The surface this nanobody covers is made of two helices, a neighbouring stretch of strand and the loops that link them, with hydrophobic side chains lying between acidic ones. It belongs to Glutaredoxin-C4 from octopus. Every structure and binding outcome here comes from a prediction model, not from a measurement.

The target sequence is: MGNIEELVLSKINSKKVVIFSKSFCPFCSKAKQAFKDHIGSIITPDDYEVMELEDHPDAEKILDYLLDFTGSRTVPRVFINGVCIGGGDETVRLNCAGDLRRQLEM

The starting nanobody is: QVQLQESGGGLVQAGGSLRLSCAASGRYLQHLTMGWFRQAPGKEREFVATVSLSFGTIVYADFVKGRFTLSRDNAKNMVYLQMNSLKPEDTAVYYCGARYVLRPGTSAEQYRYWGQGTQVTVSS

The two are predicted to dock like this:
Amino acid sequence: MGNIEELVLSKINSKKVVIFSKSFCPFCSKAKQAFKDHIGSIITPDDYEVMELEDHPDAEKILDYLLDFTGSRTVPRVFINGVCIGGGDETVRLNCAGDLRRQLEM
Amino acid sequence: QVQLQESGGGLVQAGGSLRLSCAASGRYLQHLTMGWFRQAPGKEREFVATVSLSFGTIVYADFVKGRFTLSRDNAKNMVYLQMNSLKPEDTAVYYCGARYVLRPGTSAEQYRYWGQGTQVTVSS
């Protein structure tokens, strides 16, 4: 297993919610806010992690693997229980429909 | 990091059936796409069928035409190839292949981990 595969796979399995993000991206901010609505009720702060990529030395390699792994290299890349749910638009849509809460409770 | 072990090959008459099994061991197995390729003497390794273990998405080669069925048992990290209506041209070494991606691929070079293969021989 390559170093990038190990980094990504270990990260998405380390927390209930993992977001690959760039800190100034508006879509990333929307996805983060959707999960913040559930912290303190369904999940705890320890269930939630953001990996900010803009200063990461391997950012482009990580995004290349995420493209291969999930079908998209855009941020945010959002994972719940190790499963990619999509990006910012998908996250907000799922939250509005109540589906995000259901996935977080699993 | 992933190890694959095939079983279930053998000799069968044309029109017969075999069930191949592939057991996966290692880490993060739920994130694998895995399945079957085959190689006849003097030919390249040919796509047969693969499945995403997370999503259950299956892709079959055109020549399968419903004769082969891929299934999975995620609790055991097993993938099965049920081969029915076997023909002499199905004779090959069948290899289990895997890679950490969520989308099934149809090209052998997309796969990183391989078993040692199991021989399937279909007599006329």

Residues are numbered sequentially along each chain, not by an antibody scheme. At the start, the binder's CDR1 lies along the target helix bearing Glu6, Leu9 and Asn13, while CDR2 reaches the target's Val83 and CDR3 meets its Asp68 and Phe69. All mutations are in the binder, and each mutant is made from the best design so far and compared with it.

We begin in CDR3, changing arginine 99 to lysine and leucine 102 to phenylalanine. The result is a predicted loss. Arg99 forms a salt bridge with the target's Asp68, and Leu102 rests on Phe69, with a hydrogen bond between their backbones. The model cannot place the mutant reliably, so we cannot tell which mutation is responsible.

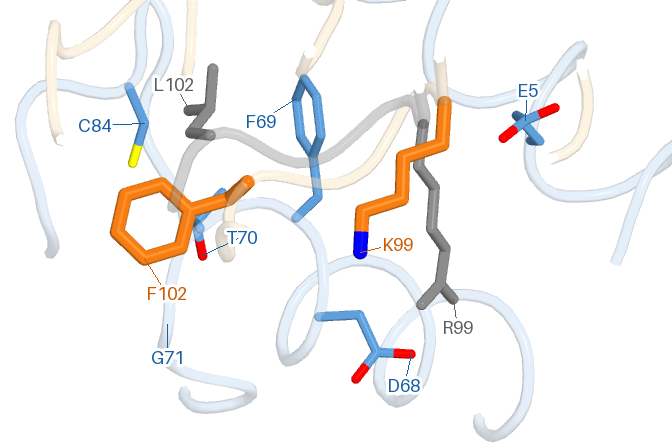
Arginine 99 to lysine and leucine 102 to phenylalanine near the target's Asp68 and Phe69, with old side chains gray, new ones orange and target residues blue. These views use one predicted model apiece and draw its polar contacts as dashes; only those that persist from model to model count as bonds in the text.

Changing histidine 31 to glycine, in CDR1, is predicted to be deleterious. The histidine lies against the target's Leu9, Phe69 and Gly82 and hydrogen-bonds to Asn13. Glycine has no side chain to do either, and no dependable pose emerges. The starting design seems to need that support.

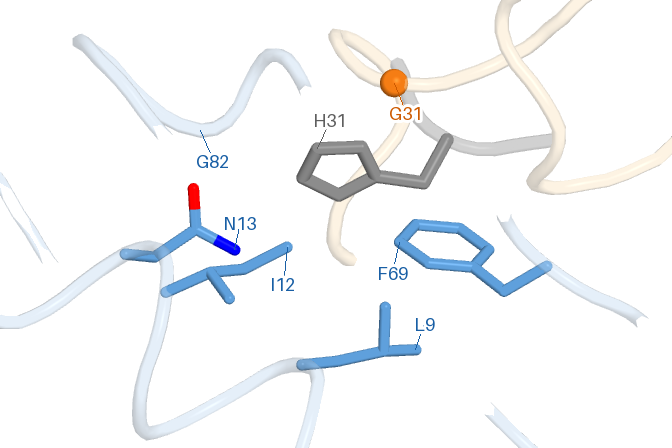
Histidine 31 to glycine beside the target's Leu9, Asn13 and Phe69.

Next we take tyrosine 28 to arginine and leucine 102 to glycine, and predicted binding is reduced. Tyr28, in CDR1, spreads its ring over the target's Met1, Leu9, Ser10 and Asn13. This mutant gives up both that ring and the side chain covering Phe69. Its placement is uncertain, and either mutation could account for that.

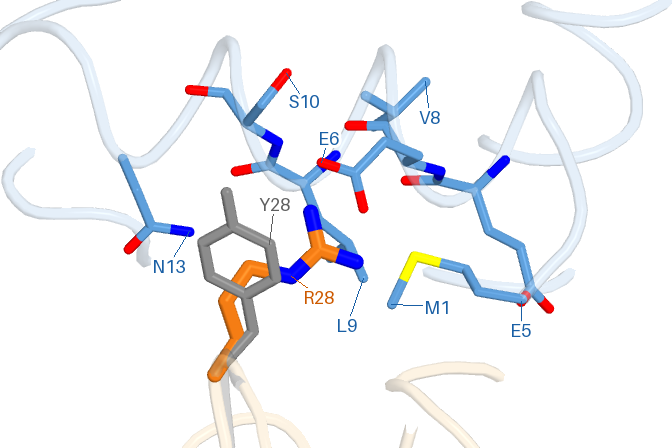
Tyrosine 28 to arginine, laid onto the earlier design's pose, near the target's Met1, Leu9 and Ser10.

Pairing tyrosine 100 to valine with tyrosine 113 to tryptophan, both in CDR3, underperforms in silico. Tyr100 contacts the target's Met1, Glu5 and Leu9 and has a backbone hydrogen bond to Tyr65, whereas Tyr113 only grazes Met1 and Glu5. The model settles on no pose. Shrinking the well-engaged Tyr100 is the likelier cause, though the pair does not prove it.

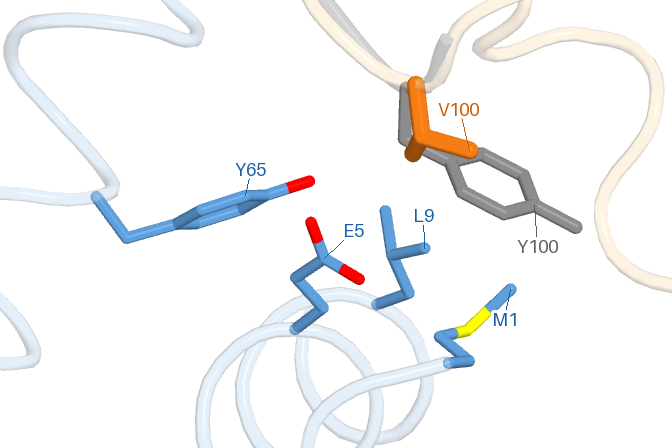
Tyrosine 100 to valine near the target's Met1, Glu5, Leu9 and Tyr65.

With tyrosine 28 to leucine, the nanobody is less likely to bind, by the model. Leucine is hydrophobic, but it is shorter and branched, and the mutant finds no clear position on the target. Covering the stretch from Met1 to Asn13 may take a broad, flat ring.

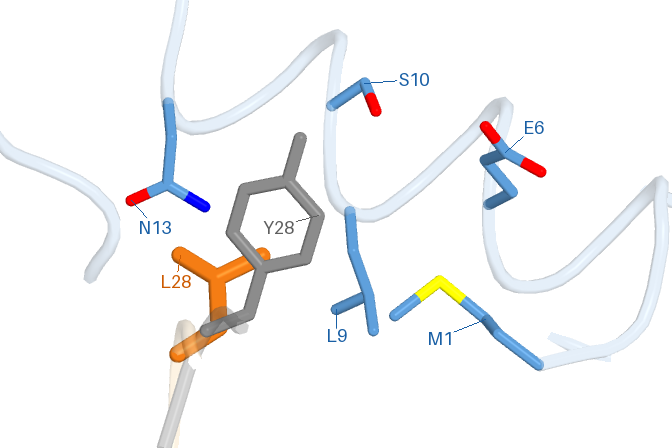
Tyrosine 28 to leucine beside the target's Met1, Leu9, Ser10 and Asn13.

Now we combine tyrosine 28 to tryptophan with phenylalanine 55 to glycine, and predicted binding is essentially unchanged. Trp28 keeps the target's Leu9 and Ser10 and picks up Glu6 in place of Met1 and Asn13. In CDR2, Gly55 loses the contact that phenylalanine makes with Val83. Both mutations may be harmless, or one may offset the other. The design stays as it is.

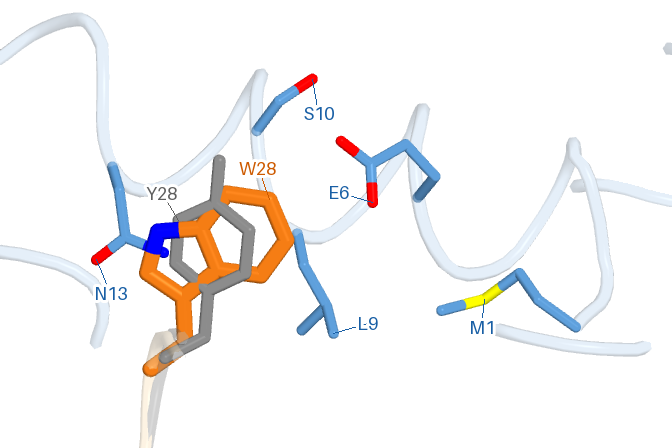
Tyrosine 28 to tryptophan beside the target's Glu6, Leu9 and Ser10.

Taking tyrosine 100 to tryptophan brings a predicted loss. The side chain is still aromatic, yet the model no longer docks the nanobody with confidence. Together with the valine mutant, this suggests that the space by the target's Met1, Glu5 and Leu9 suits tyrosine's particular size and shape.

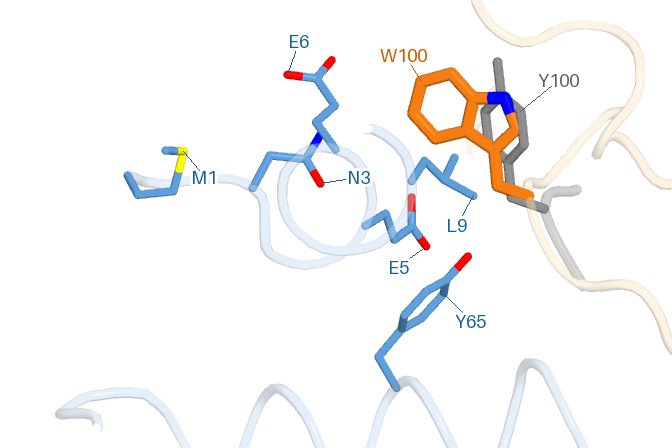
Tyrosine 100 to tryptophan near the target's Met1, Glu5, Leu9 and Tyr65.

Changing tyrosine 113 to asparagine is predicted to be neutral. The faint contact with the target's Met1 and Glu5 disappears, as does the packing of the binder's Gln1 on Met1. These peripheral contacts apparently contribute little, and we keep the starting design.

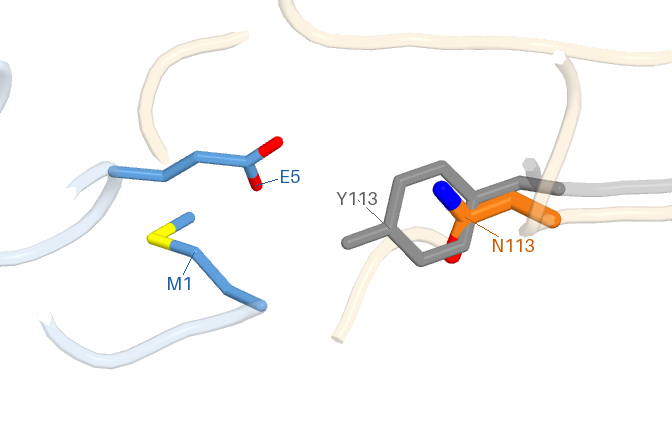
Tyrosine 113 to asparagine near the target's Met1 and Glu5.

Valine 101 to histidine, together with leucine 102 to methionine, leaves predicted binding about where it was. Val101 lies on the target's Asp68 and Phe69, while His101 instead hydrogen-bonds to the Asp68 backbone. Met102 reaches beyond Phe69 to Thr70 and Cys84, but the backbone hydrogen bond at this position is gone, and the binder's Gln1 leaves Met1. The exchange looks roughly even, and neither mutation is carried forward.

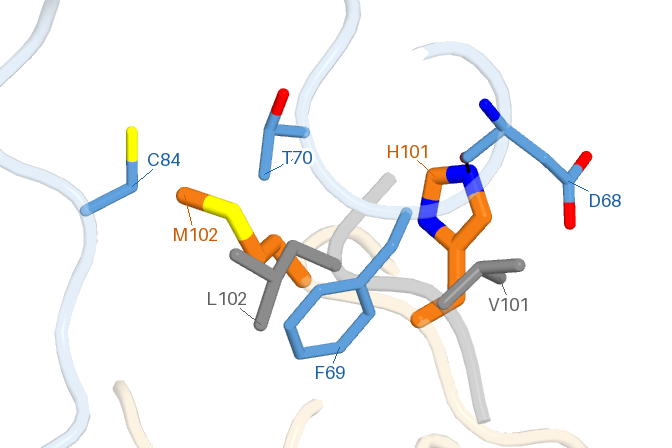
Valine 101 to histidine and leucine 102 to methionine beside the target's Asp68, Phe69, Thr70 and Cys84.

Tyrosine 28 to arginine, this time alone, is predicted to be deleterious. The model again offers no trustworthy pose, so this mutation is enough for a loss even with Leu102 intact. The target's acidic Glu6 is nearby, but a flexible, charged chain seems a poor substitute for a ring over Met1 and Leu9.

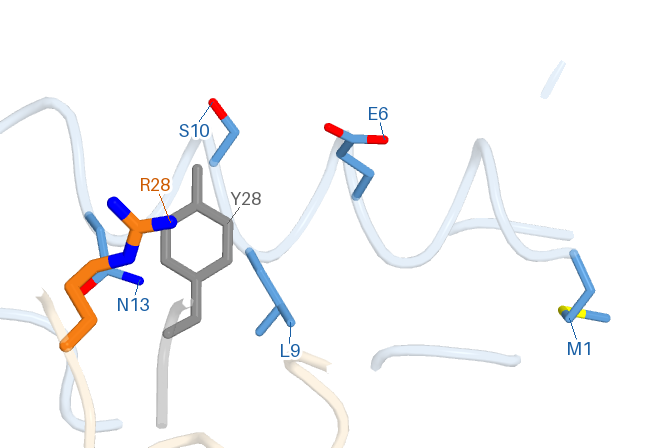
Tyrosine 28 to arginine beside the target's Met1, Glu6 and Leu9.

When we change leucine 102 to valine and its CDR3 neighbour arginine 103 to isoleucine, predicted binding is reduced. Leu102 sits firmly on the target's Phe69, while Arg103 only brushes Gly71, and the mutant's pose is unresolved. Both new residues branch close to the backbone, which could disturb the loop where it hydrogen-bonds to Phe69, but their effects cannot be separated.

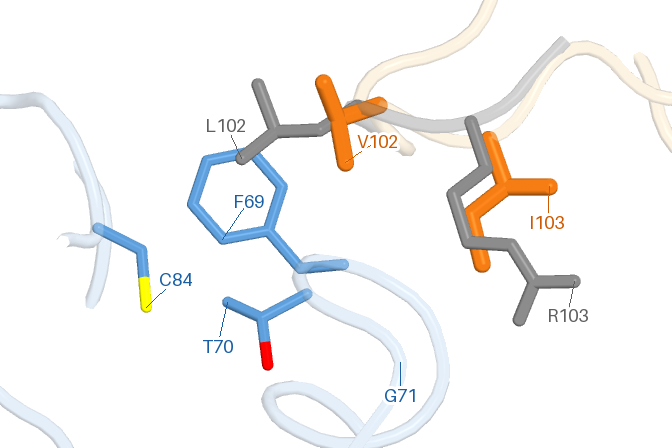
Leucine 102 to valine and arginine 103 to isoleucine, laid onto the earlier design's pose, near the target's Phe69, Thr70 and Gly71.

For histidine 31 to phenylalanine, the model predicts no real change. The new ring keeps the target's Leu9, Phe69 and Gly82 and adds Ile12, while giving up the hydrogen bond to Asn13. Extra hydrophobic contact may compensate for the lost bond. The histidine stays.

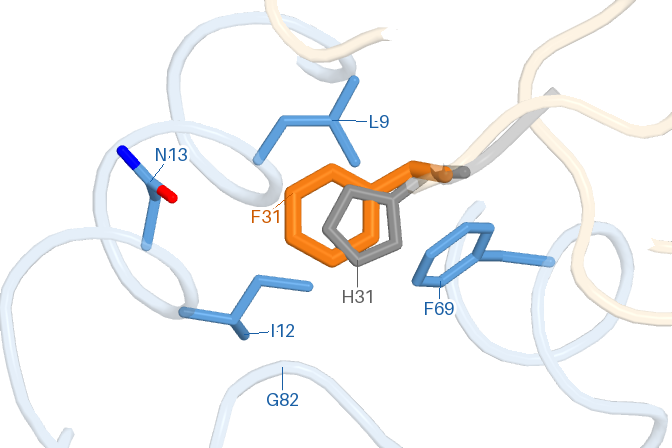
Histidine 31 to phenylalanine beside the target's Leu9, Ile12, Asn13 and Phe69.

Changing valine 101 to methionine gives a predicted gain. Valine packs against the target's Asp68 and Phe69, yet methionine only skims Phe69, so the contacts do not explain the result. An unbranched side chain might let the loop settle more easily. This mutant becomes the best design so far.

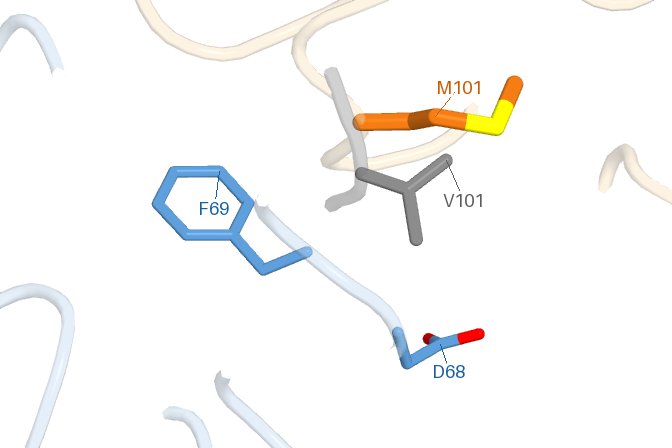
Valine 101 to methionine beside the target's Asp68 and Phe69.

On that background, arginine 99 to lysine is predicted to be beneficial. Both residues form a salt bridge with the target's Asp68, so the contacts give no clear reason to prefer lysine. This mutation was part of a losing pair earlier, which shows how little a pair tells us about each member. We carry Lys99 forward with Met101.

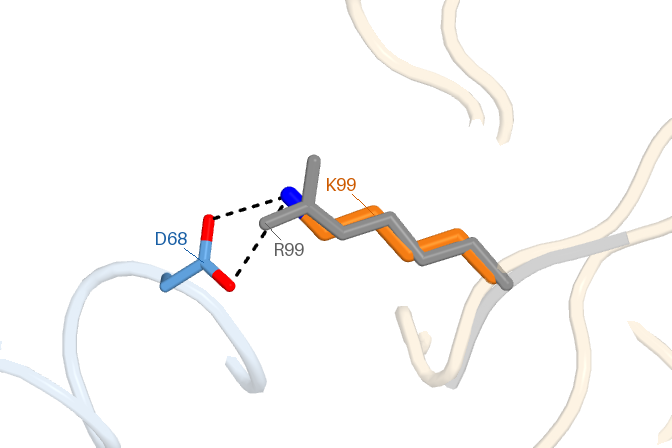
Arginine 99 to lysine beside the target's Asp68.

Leucine 102 to phenylalanine, now by itself, underperforms in silico. In the best design so far, the leucine contacts the target's Phe69 and Thr70. Phenylalanine keeps these and the backbone hydrogen bond, and extends to Phe79, Val83 and Cys84, while the binder's His31 gains a hydrogen bond to the Gly82 backbone. Nothing there explains the loss, although the larger ring may fit awkwardly in these surroundings. More contacts need not mean a better prediction.

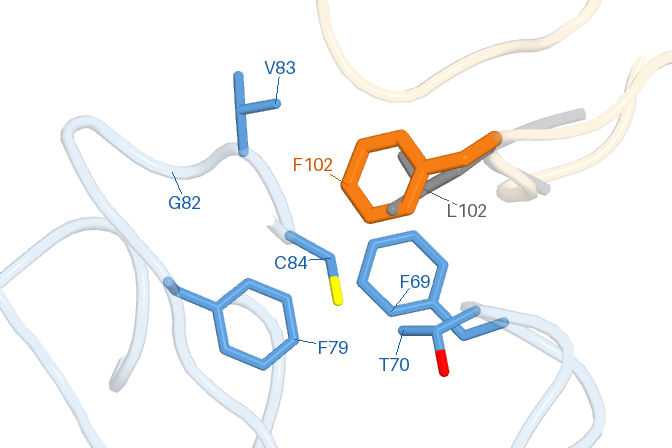
Leucine 102 to phenylalanine beside the target's Phe69, Thr70, Phe79, Val83 and Cys84.

Next come histidine 31 to glycine and phenylalanine 55 to tryptophan, and predicted binding is improved. Gly31 retains only a light touch on the target's Phe69, giving up Leu9, Ile12, Gly82 and the hydrogen bond to Asn13. Trp55 shifts from Val83 to Cys84, packing there and hydrogen-bonding to its backbone, as tryptophan's ring NH allows and phenylalanine does not. The binder's Gln30 gains a hydrogen bond to the Asn81 backbone and its Ser54 meets Val83, while its Tyr100 loses Glu5.

Glycine at 31 was a predicted loss in the starting design, so context matters. Perhaps the new grip on the strand makes the histidine dispensable, but neither mutation can take the credit alone. Both join the best design so far.

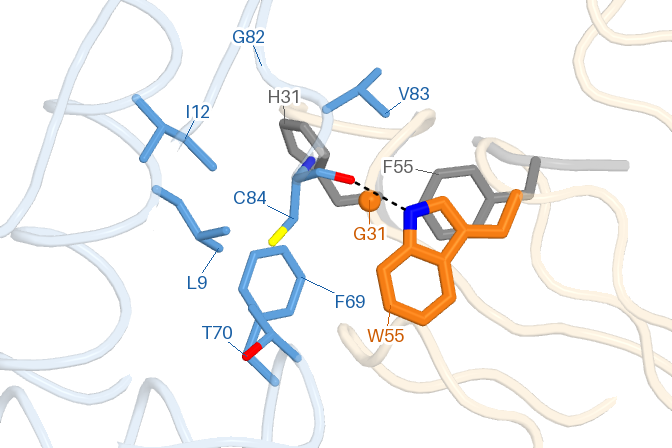
Histidine 31 to glycine and phenylalanine 55 to tryptophan near the target's Phe69, Gly82, Val83 and Cys84.

Tyrosine 28 to glutamate with glycine 31 to methionine produces a large predicted loss, and the model cannot position the mutant with any certainty. Tyr28 by now hydrogen-bonds to the target's Glu6 as well as covering the helix. Glutamate removes the ring and would bring a negative charge near that acidic residue, while methionine may crowd the space beside Phe69. Either or both could be at fault.

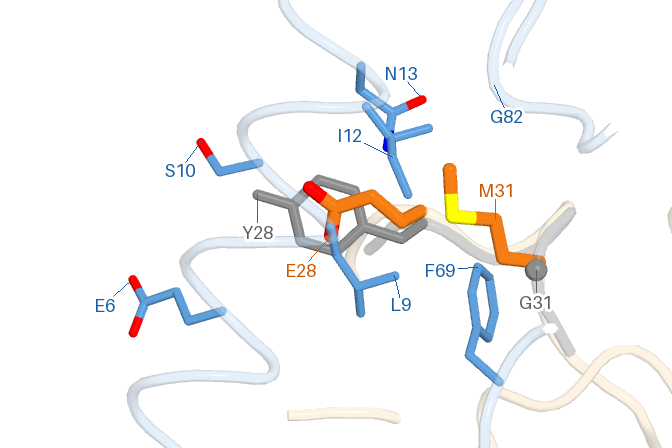
Tyrosine 28 to glutamate and glycine 31 to methionine near the target's Glu6, Leu9 and Phe69.

With tyrosine 28 to tryptophan and leucine 102 to phenylalanine, the nanobody is more likely to bind, by the model. Trp28 covers the target's Met1, Leu9, Ser10 and Asn13, though without the hydrogen bond to Glu6. Phe102 keeps its backbone hydrogen bond and its packing on Phe69 and Thr70, and adds Val83 and Cys84. The binder's Gln30 now rests on Val83 and its Met101 on Phe69, while its Arg112 loses a salt bridge to Glu5.

Phe102 appeared in losing mutants when His31 was present, and both residues contact Phe69, so Gly31 may have made room for it. Positions 28 and 55 differ too, however, so that remains an inference. We keep both mutations.

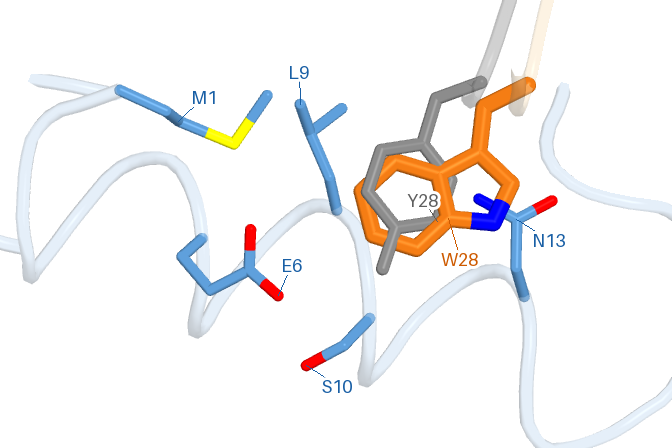
Tyrosine 28 to tryptophan beside the target's Met1, Leu9, Ser10 and Asn13.

This mutant is the best design overall. It carries Trp28, Gly31, Trp55, Lys99, Met101 and Phe102, has a confidently modelled interface, and shows a large predicted gain over the start.

Its sequence is: QVQLQESGGGLVQAGGSLRLSCAASGRWLQGLTMGWFRQAPGKEREFVATVSLSWGTIVYADFVKGRFTLSRDNAKNMVYLQMNSLKPEDTAVYYCGAKYMFRPGTSAEQYRYWGQGTQVTVSS

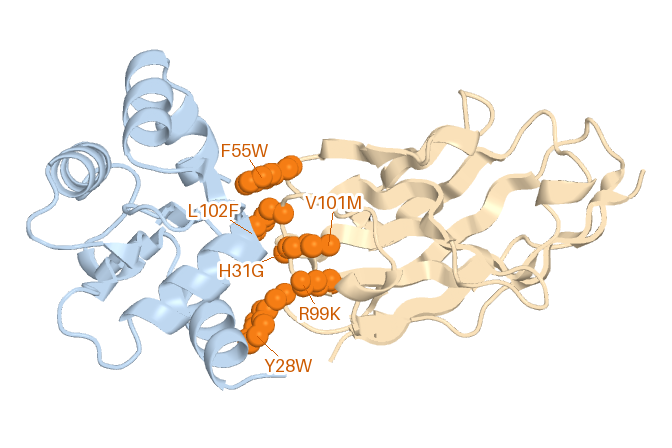
The whole final complex, with the target pale blue, the binder pale orange and side chains that differ from the start as orange spheres.

So what does this target want from a binder? The predictions favor aromatic side chains on its hydrophobic patches, flanked by polar contacts. Over the target's Met1 and Leu9, they favor tryptophan or tyrosine at binder position 28 and tyrosine at 100. At the target's Phe69, they favor methionine at 101 and a sizeable hydrophobic residue at 102 that keeps the backbone hydrogen bond. At the strand, the best design packs Trp55 on the target's Cys84 and hydrogen-bonds to its backbone. Around these, the binder's Arg27 and Lys99 pair with the target's Glu6 and Asp68, and its Gln30 hydrogen-bonds to Asn13, while position 113 appears to matter little.

The predictions argue against leucine or a charge at 28 and tryptophan at 100, and mutants that shrink 100 or 102 also lose, though only ever as part of a pair. Positions 31, 55 and 102 are best chosen together. The model favors a ring at 31 in the starting design, and it favors Phe102 only in the company of Gly31, Trp55 and Trp28.